# Nanobody variants against a putative RelE-like toxin protein from Acetobacter

Target sequence: MSLYSVDMLDAAKKELAALPKTENNQIIKRLIKLQHNPHIPALALSGNLAGCYEIKLRTAGIRAVYSVDDGKMTLLVIAIGKRERKQVYKTASDRFNE

Starting nanobody (the binder, numbered sequentially): EVQLVESGGGLVQPGGSLRLSCAASGYTVSSYFNGWYRQAPGKGREFVAAIFDDGSKFYADSVKGRFTISRDNSKNTVYLQMNSLRAEDTAVYYCAAFDTGGISAQYWGQGTQVTVSS

Here is the predicted structure of the unmutated complex.
Amino acid sequence: MSLYSVDMLDAAKKELAALPKTENNQIIKRLIKLQHNPHIPALALSGNLAGCYEIKLRTAGIRAVYSVDDGKMTLLVIAIGKRERKQVYKTASDRFNE
Amino acid sequence: EVQLVESGGGLVQPGGSLRLSCAASGYTVSSYFNGWYRQAPGKGREFVAAIFDDGSKFYADSVKGRFTISRDNSKNTVYLQMNSLRAEDTAVYYCAAFDTGGISAQYWGQGTQVTVSS
């Protein structure tokens, strides 16, 4: 038992598809690695996103926010976007807490 | 209907080579993310290699430099060339295809056994 499946909210799928191909592939590579252990303390978010984690593409300024359901062995991608003006975190918080 | 059929597994000595094939039908391999995973006895399934729709490649650290993923679009087939094989490469190898909305396998092959033993 060790491989999490990856799922994505429909809005997150659209956000992934809208990224330039290089950044799209980089997000997918990070998700592949996270399938083996999605609980990375250094990636943990707090506040309204407590219980979620983030992937950072620092050069591109892109963030992906995900949550983990250990019962279903599923990593759920909630939002993908630029860090600019913290918009991706506000979007993720709205989707996660709805 | 998507089908993935692996072949090319077998028994090989340490240091040897094998080439795995994954014949795909029901989709075009150049339009999907395609990958190889493996499962050793008593262990969970783990990622080995992937080839993206744009042709870029990604490998697990444990196989980088020894394994090469490739595809032949005219045969709708994905390959895994495995060189410098080690005992820890012993596993059932699964071909997988994923849509763009998730990297969890949407479709899996039946698996092909690779055994590395002296």
């Amino acid at each position: 038992m060790s491989l999490y499946s990856v799922d994505m909210l429909d809005a997150a799928k659209k956000e992934l598809a809208a990224l330039p191909k290089t950044e799209n592939n980089q997000i997918i590579k990070r998700l592949i690695k996270l399938q083996h252990n999605p609980h990375i303390p250094a990636l943990a978010l707090s506040g309204n996103l407590a219980g979620c984690y983030e992937i950072k593409l620092r050069t591109a300024g892109i963030r992906a926010v995900y949550s983990v359901d250990d019962g279903k062995m599923t990593l759920l991608v909630i939002a993908i976007g630029k860090r600019e003006r913290k918009q991706v975190y506000k979007t993720a918080s709205d989707r996660f807490n709805e | 209907e998507v089908q993935l059929v692996e072949s090319g597994g077998g028994l090989v000595q340490p240091g040897g080579s094998l080439r795995l094939s994954c014949a795909a039908s029901g989709y075009t391999v150049s339009s999907y993310f395609n990958g190889w995973y493996r499962q050793a006895p008593g262990k969970g399934r783990e990622f080995v290699a992937a080839i993206f729709d744009d042709g870029s490649k990604f490998y697990a650290d444990s196989v980088k430099g020894r394994f090469t993923i490739s595809r032949d679009n005219s045969k709708n087939t994905v390959y895994l060339q495995m060189n410098s094989l080690r005992a820890e490469d012993t596993a059932v190898y699964y071909c997988a295809a994923f849509d763009t909305g998730g990297i969890s396998a949407q479709y899996w092959g039946q698996g092909t056994q690779v055994t590395v033993s002296s």

All structures and binding effects described here were computed, and none was measured.

1. The starting binder, the initial template, received D54W, F58V and G101E. In CDR2, D54 had contacted target K21 and hydrogen-bonded to N25, while F58 lay against target K29, I32 and K33. G101, in CDR3, had grazed target M8 and K13. The changes were predicted to weaken binding greatly and were discarded. No reliable complex emerged, so the loss could not be traced to one change.

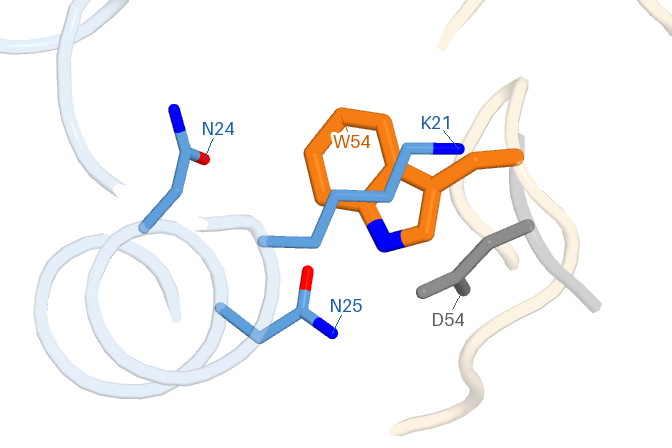
Binder D54W beside target K21, N24 and N25, with the old side chain gray, the new one orange and target residues blue. The close-ups each come from a single predicted structure, whose polar contacts are dashed; the discussion ignores those that don't recur across predictions.

2. F52I and S56G both altered CDR2, where F52 had rested on target N25, I28 and K29, and S56 had hydrogen-bonded to N25. With these changes, the complex was expected to be far less stable, and the template was kept. The mutant had no dependable placement. Losing a broad aromatic face, a hydroxyl or both may have loosened the loop's hold on the target helix.

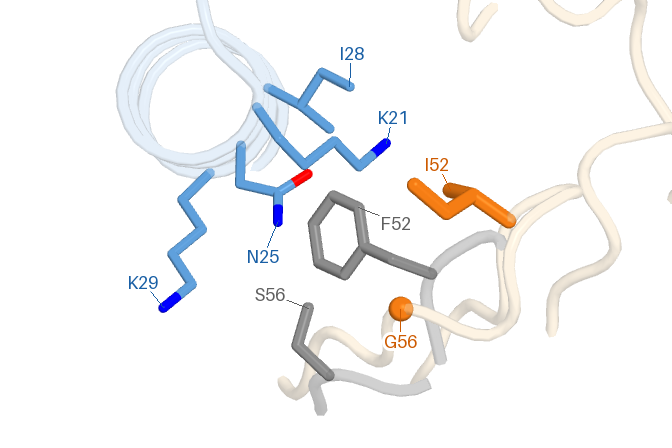
Binder F52I and S56G with target K21, N25, I28 and K29.

3. D53E lengthened a CDR2 residue that had formed a salt bridge with target K21, and G101P replaced the glycine skimming target M8 and K13. Once these were introduced, the modelled binder was neither appreciably tighter nor weaker, and they were not retained. E53 kept the salt bridge, P101 met target A17, and binder S104 gained a hydrogen bond to target K13. Conserving the acidic charge plausibly helped, but the added contacts brought no evident benefit.

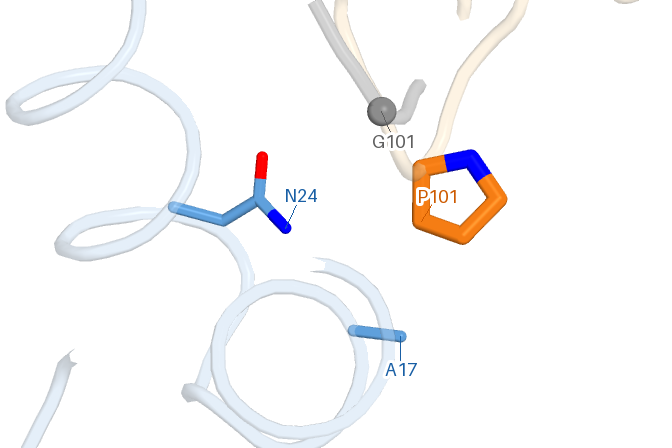
Binder G101P near target A17 and N24, with the old binder superposed on the new pose.

4. F52L and F58D removed two CDR2 rings that together had covered target N25, I28, K29, I32 and K33. The calculation indicated much weaker binding, leaving the template unchanged. The binding geometry was unresolved. Stripping both rings from the helix may have cost too much nonpolar contact, although their separate effects were unknown.

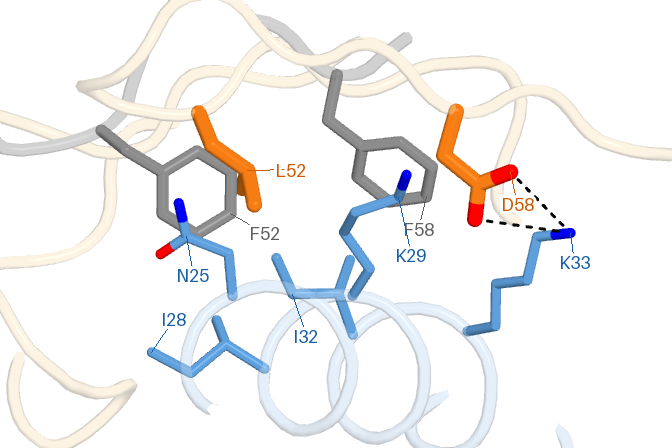
Binder F52L and F58D with target N25, I28, K29, I32 and K33.

5. F58Q replaced the ring over target K29, I32 and K33, and S104R replaced a CDR3 serine hydrogen-bonded to the backbone of target V6. The resulting complex was predicted to be much less stable, and the mutant was set aside. Q58 touched K29 and I32 and bonded to the K29 backbone, R104 paired with target D7, and binder D53 bonded to target N25. However, the binder shifted, losing the backbone hydrogen bond from its F47 to target H36 and the packing of its D54 on target K21. The new polar contacts apparently did not offset this displacement.

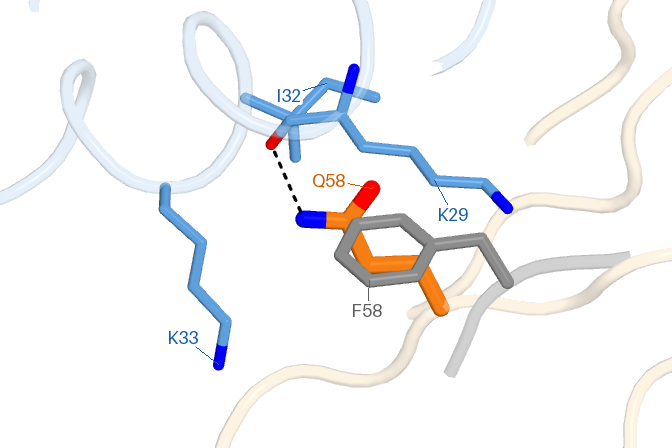
Binder F58Q with target K29, I32 and K33.

6. F52N and F58E put polar side chains in place of the phenylalanines spanning the target helix from N25 to K33. The mutant was a far weaker binder in the prediction and was dropped. No credible docking arrangement was found, possibly because the hydrophobic target residues I28 and I32 had again lost cover from both rings at once.

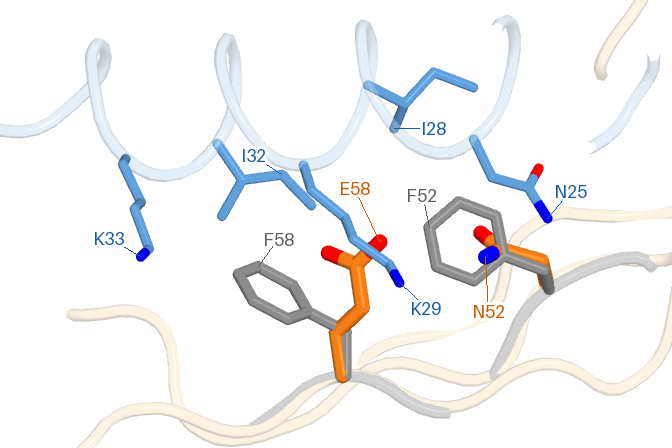
Binder F58E and F52N, superposed on the earlier design's pose, with target N25, I28, K29, I32 and K33.

7. F58P was combined with I103V. F58 had contacted target K29, I32 and K33, and I103, in CDR3, had sat against target V6, I28 and L31. The pair was predicted to weaken binding sharply, so the template stood. The mutant's position on the target was uncertain. Proline lacks a backbone NH and may have disturbed the strand at the end of CDR2, though the valine's share was unresolved.

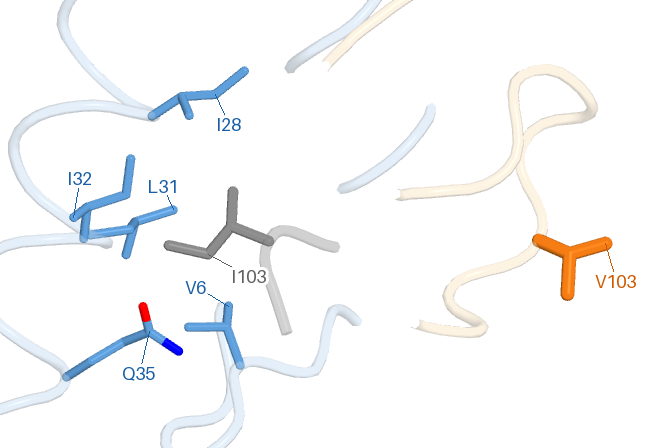
Binder I103V, superposed on the earlier design's pose, with target V6, I28, L31, I32 and Q35.

8. F52W enlarged the ring on target N25, I28 and K29, while I103V shortened the side chain on target V6, I28 and L31. Given both changes, the computed complex was far less stable, and neither was kept. Both residues retained their partners, with W52 adding a hydrogen bond to N25 and V103 reaching target I32, but binder D54 lost its bond to N25. The indole may have competed for that asparagine, yet the contacts hardly explained so large a decline.

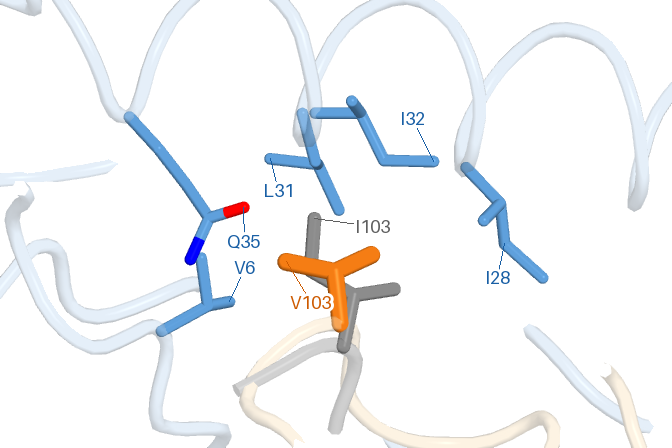
Binder I103V with target V6, I28, L31, I32 and Q35.

9. D53R and D54Y replaced adjacent CDR2 aspartates. D53 had paired with target K21, and D54 had touched K21 and hydrogen-bonded to N25. With these in place, the binder was predicted to be weaker, and the template remained. R53 found no lasting partner, Y54 only packed against K21, and binder S104 gained contact with target D7. Removing two negative charges and adding a positive one beside a lysine probably accounted for the loss.

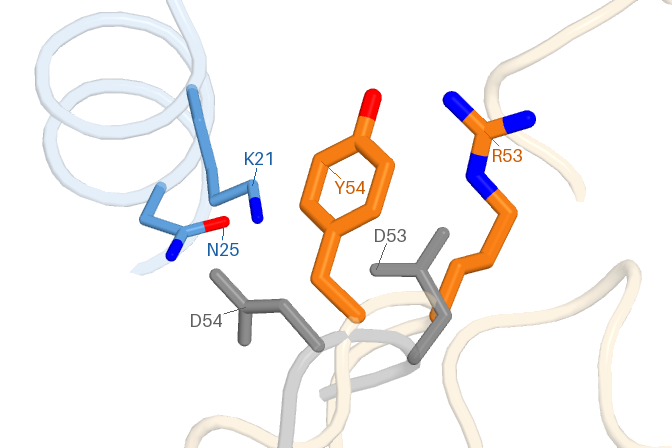
Binder D54Y and D53R with target K21 and N25.

10. F33Y added a hydroxyl to the CDR1 ring lying on target I28 and I32, and G101L added a side chain where glycine had brushed target M8 and K13. The changes were predicted to strengthen binding, and this mutant became the template. Y33 stayed on I28 and hydrogen-bonded to target K21 and N24, while L101 lightly touched M8, K13 and L16. Tyrosine seemed suited to this boundary between nonpolar and polar surface, although its effect was not separated from the leucine's.

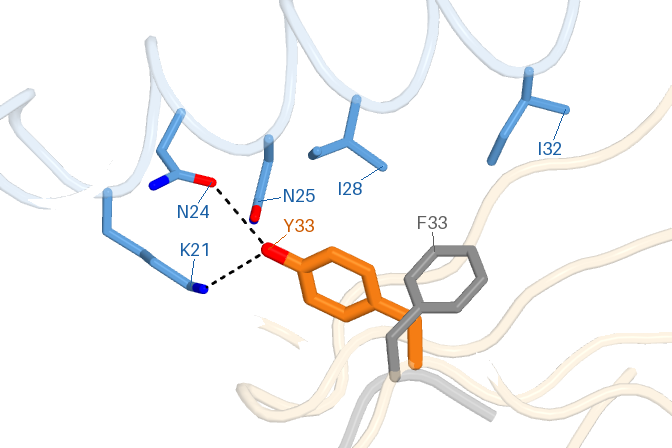
Binder F33Y with target K21, N24, N25, I28 and I32.

11. F98W and I103A both altered CDR3. F98 had made no persistent target contact, whereas I103 had packed against target V6, I28 and L31. With both acquired, the complex was expected to be more stable, and they were carried forward. A103 kept all three partners, W98 grazed target I28 and I32, and binder S104 packed on V6 and bonded to its backbone. Pairing a larger ring with a smaller side chain may have seated the loop more closely.

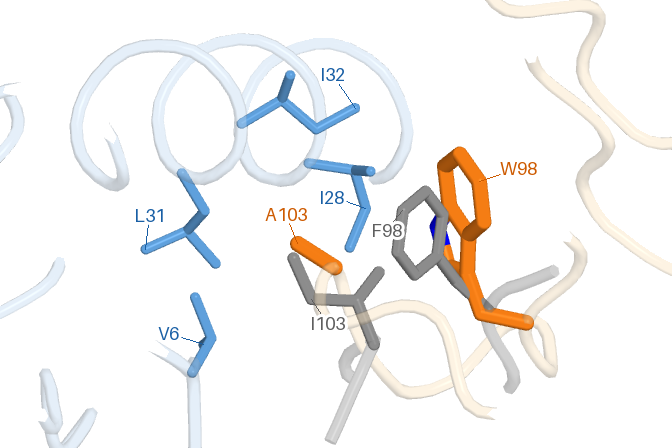
Binder I103A and F98W with target V6, I28, L31 and I32.

12. F58D replaced the ring on target K29, I32 and K33, and S104N replaced the serine that touched target V6 and bonded to its backbone. The mutant was modelled as a much weaker binder and was not adopted. D58 contacted both lysines and formed a salt bridge with K33. N104 kept the V6 contacts, touched target S5 and hydrogen-bonded to Q35. Binder Y33 switched a hydrogen bond from target K21 to N25, binder Y37 lost its bond to Q35, and binder D54 no longer packed on K21. These exchanges did not clearly explain the size of the loss.

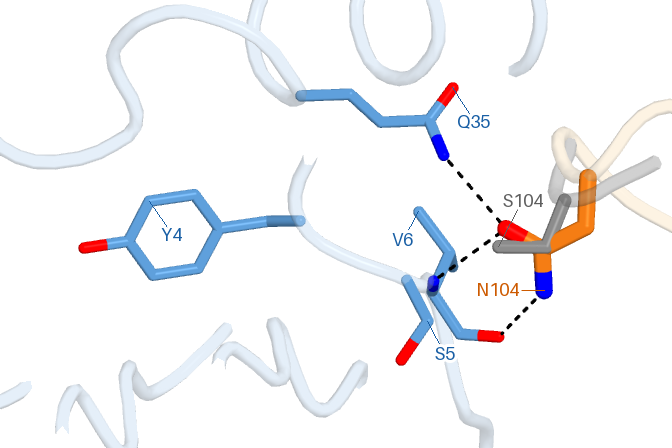
Binder S104N with target Y4, S5, V6 and Q35.

13. F52L, K57T and G102Q were introduced together. F52 had covered target N25, I28 and K29, while K57 in CDR2 and G102 in CDR3 had only skimmed K29 and I28, respectively. The prediction was weaker binding, and the template was retained. L52 contacted only N25, T57 had no consistent partner, and Q102 grazed target K13 and I28. Binder Y33 lost its bond to target K21, and binder F58 left target K33. Reduced coverage of the helix at position 52 was a likely contributor.

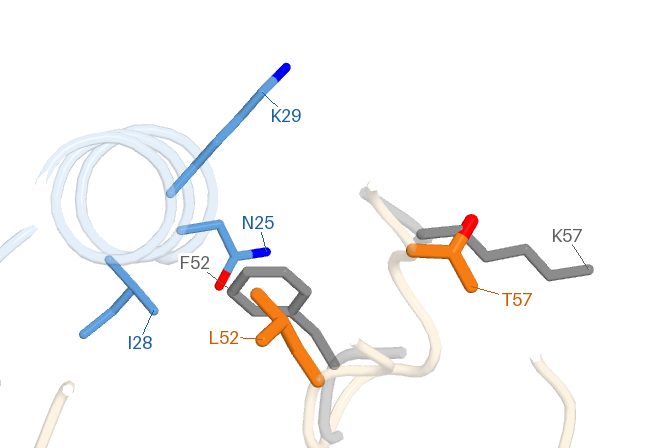
Binder F52L and K57T with target N25, I28 and K29.

14. F58D, G102Q and S104N were combined. In the template, F58 lay on target K29, I32 and K33, G102 brushed target I28, and S104 engaged target V6. With all three, the predicted complex was more stable, and the mutant became the template. D58 touched K29 and paired with K33, while N104 packed on target S5 and V6 and bonded to the V6 backbone and Q35. Binder Y33 gained packing and a hydrogen bond at target N25, and binder D53 packed on target K21. Hydrogen bonds from binder Y33, Y37 and S56 to K21, Q35 and N25, respectively, were lost. Only G102Q distinguished this mutant from mutant 12, so it made the difference in this background. Since Q102 merely grazed I28, it may have acted by restraining the loop.

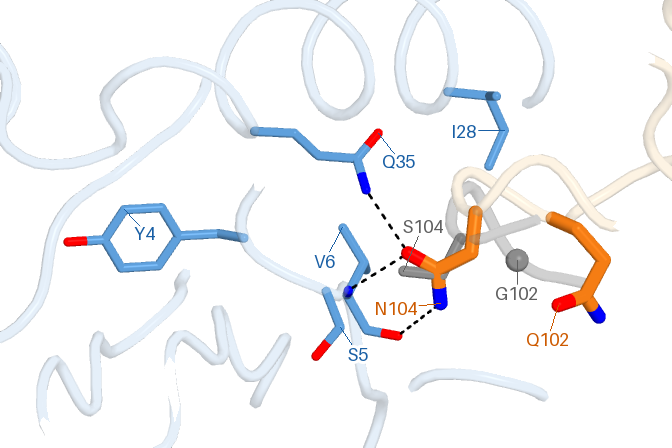
Binder S104N and G102Q with target Y4, S5, V6, I28 and Q35.

15. F52Y, D54K and N104F were applied. F52 had rested on target N25, I28 and K29, D54 had engaged target K21 and N25, and N104 had contacted target S5, V6 and Q35. The mutant was predicted to bind far more weakly and was discarded. No trustworthy complex was obtained. A lysine facing K21 and a phenyl ring unable to replace the asparagine's hydrogen bonds were both plausible causes.

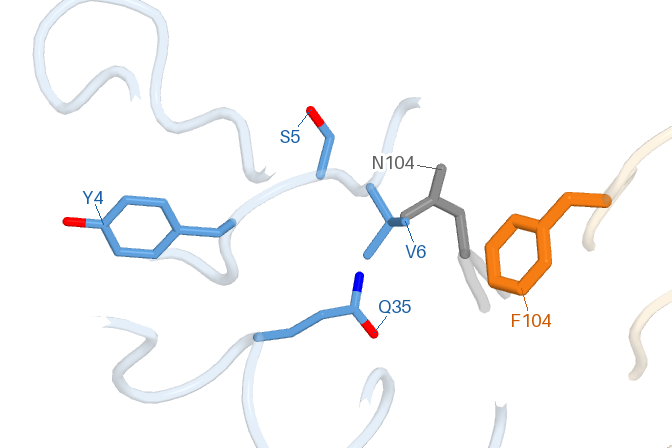
Binder N104F, superposed on the earlier design's pose, with target Y4, S5, V6 and Q35.

16. F52I, D53E and A103P were made together. F52 had covered target N25, I28 and K29, D53 had packed and paired with target K21 and bonded to N25, and A103 had touched target V6. The changes were expected to weaken binding greatly, so the template stood. I52 reached only K29, E53 kept only the salt bridge, and P103 touched V6 and target L31. Binder Y33 moved from N25 to target I32, and hydrogen bonds from binder F47 and S56 to target H36 and K29 disappeared. CDR2 had probably lost its close fit around N25.

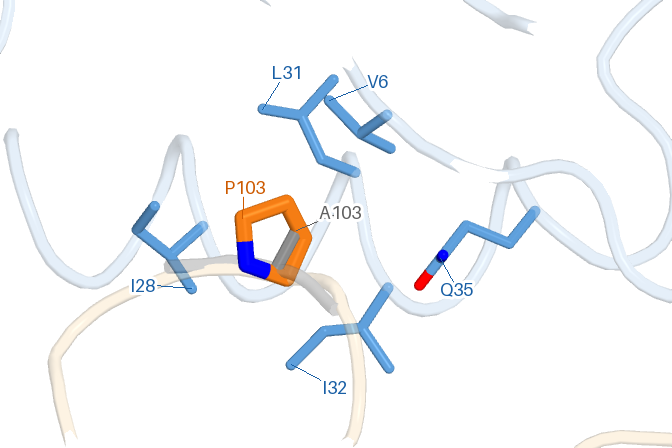
Binder A103P with target V6, I28, L31, I32 and Q35.

Mutant 14 was the best design overall, with a confidently modelled interface and far stronger predicted binding than the starting nanobody. It carried F33Y, F58D, F98W, G101L, G102Q, I103A and S104N.

Final sequence: EVQLVESGGGLVQPGGSLRLSCAASGYTVSSYYNGWYRQAPGKGREFVAAIFDDGSKDYADSVKGRFTISRDNSKNTVYLQMNSLRAEDTAVYYCAAWDTLQANAQYWGQGTQVTVSS

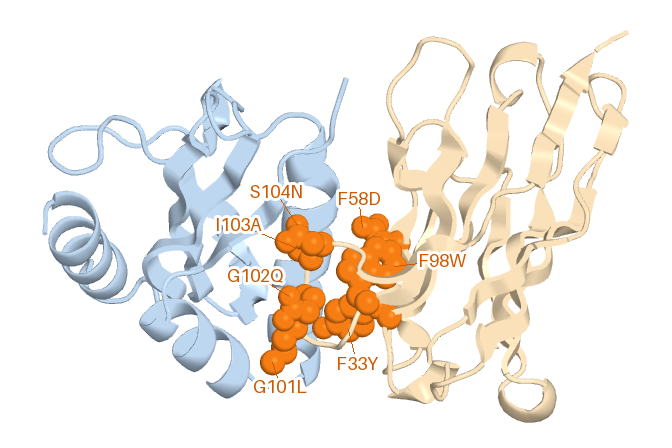
The final complex, with the target pale blue, the binder pale orange and side chains differing from the start as orange spheres.

The predictions favored aromatic cover of the target helix, with binder Y33 and F52 on target N25 and I28, and binder F47 and W98 on target I32. F47 also made a backbone hydrogen bond to target H36. Around this core, they favored acidic side chains facing target lysines: D53 and D54 at K21, both also bonding to N25, and D58 at K33. In CDR3, they favored L101 against target L16, A17 and N24, a small A103 on target V6, and N104 bonding to the V6 backbone and Q35. D58 and N104 were beneficial as a pair only when Q102 accompanied them.

The predictions disfavored basic residues at binder positions 53 and 54, bulky ones at 104, and replacement of F52. Every mutant with such a change fared worse, although each also carried other changes.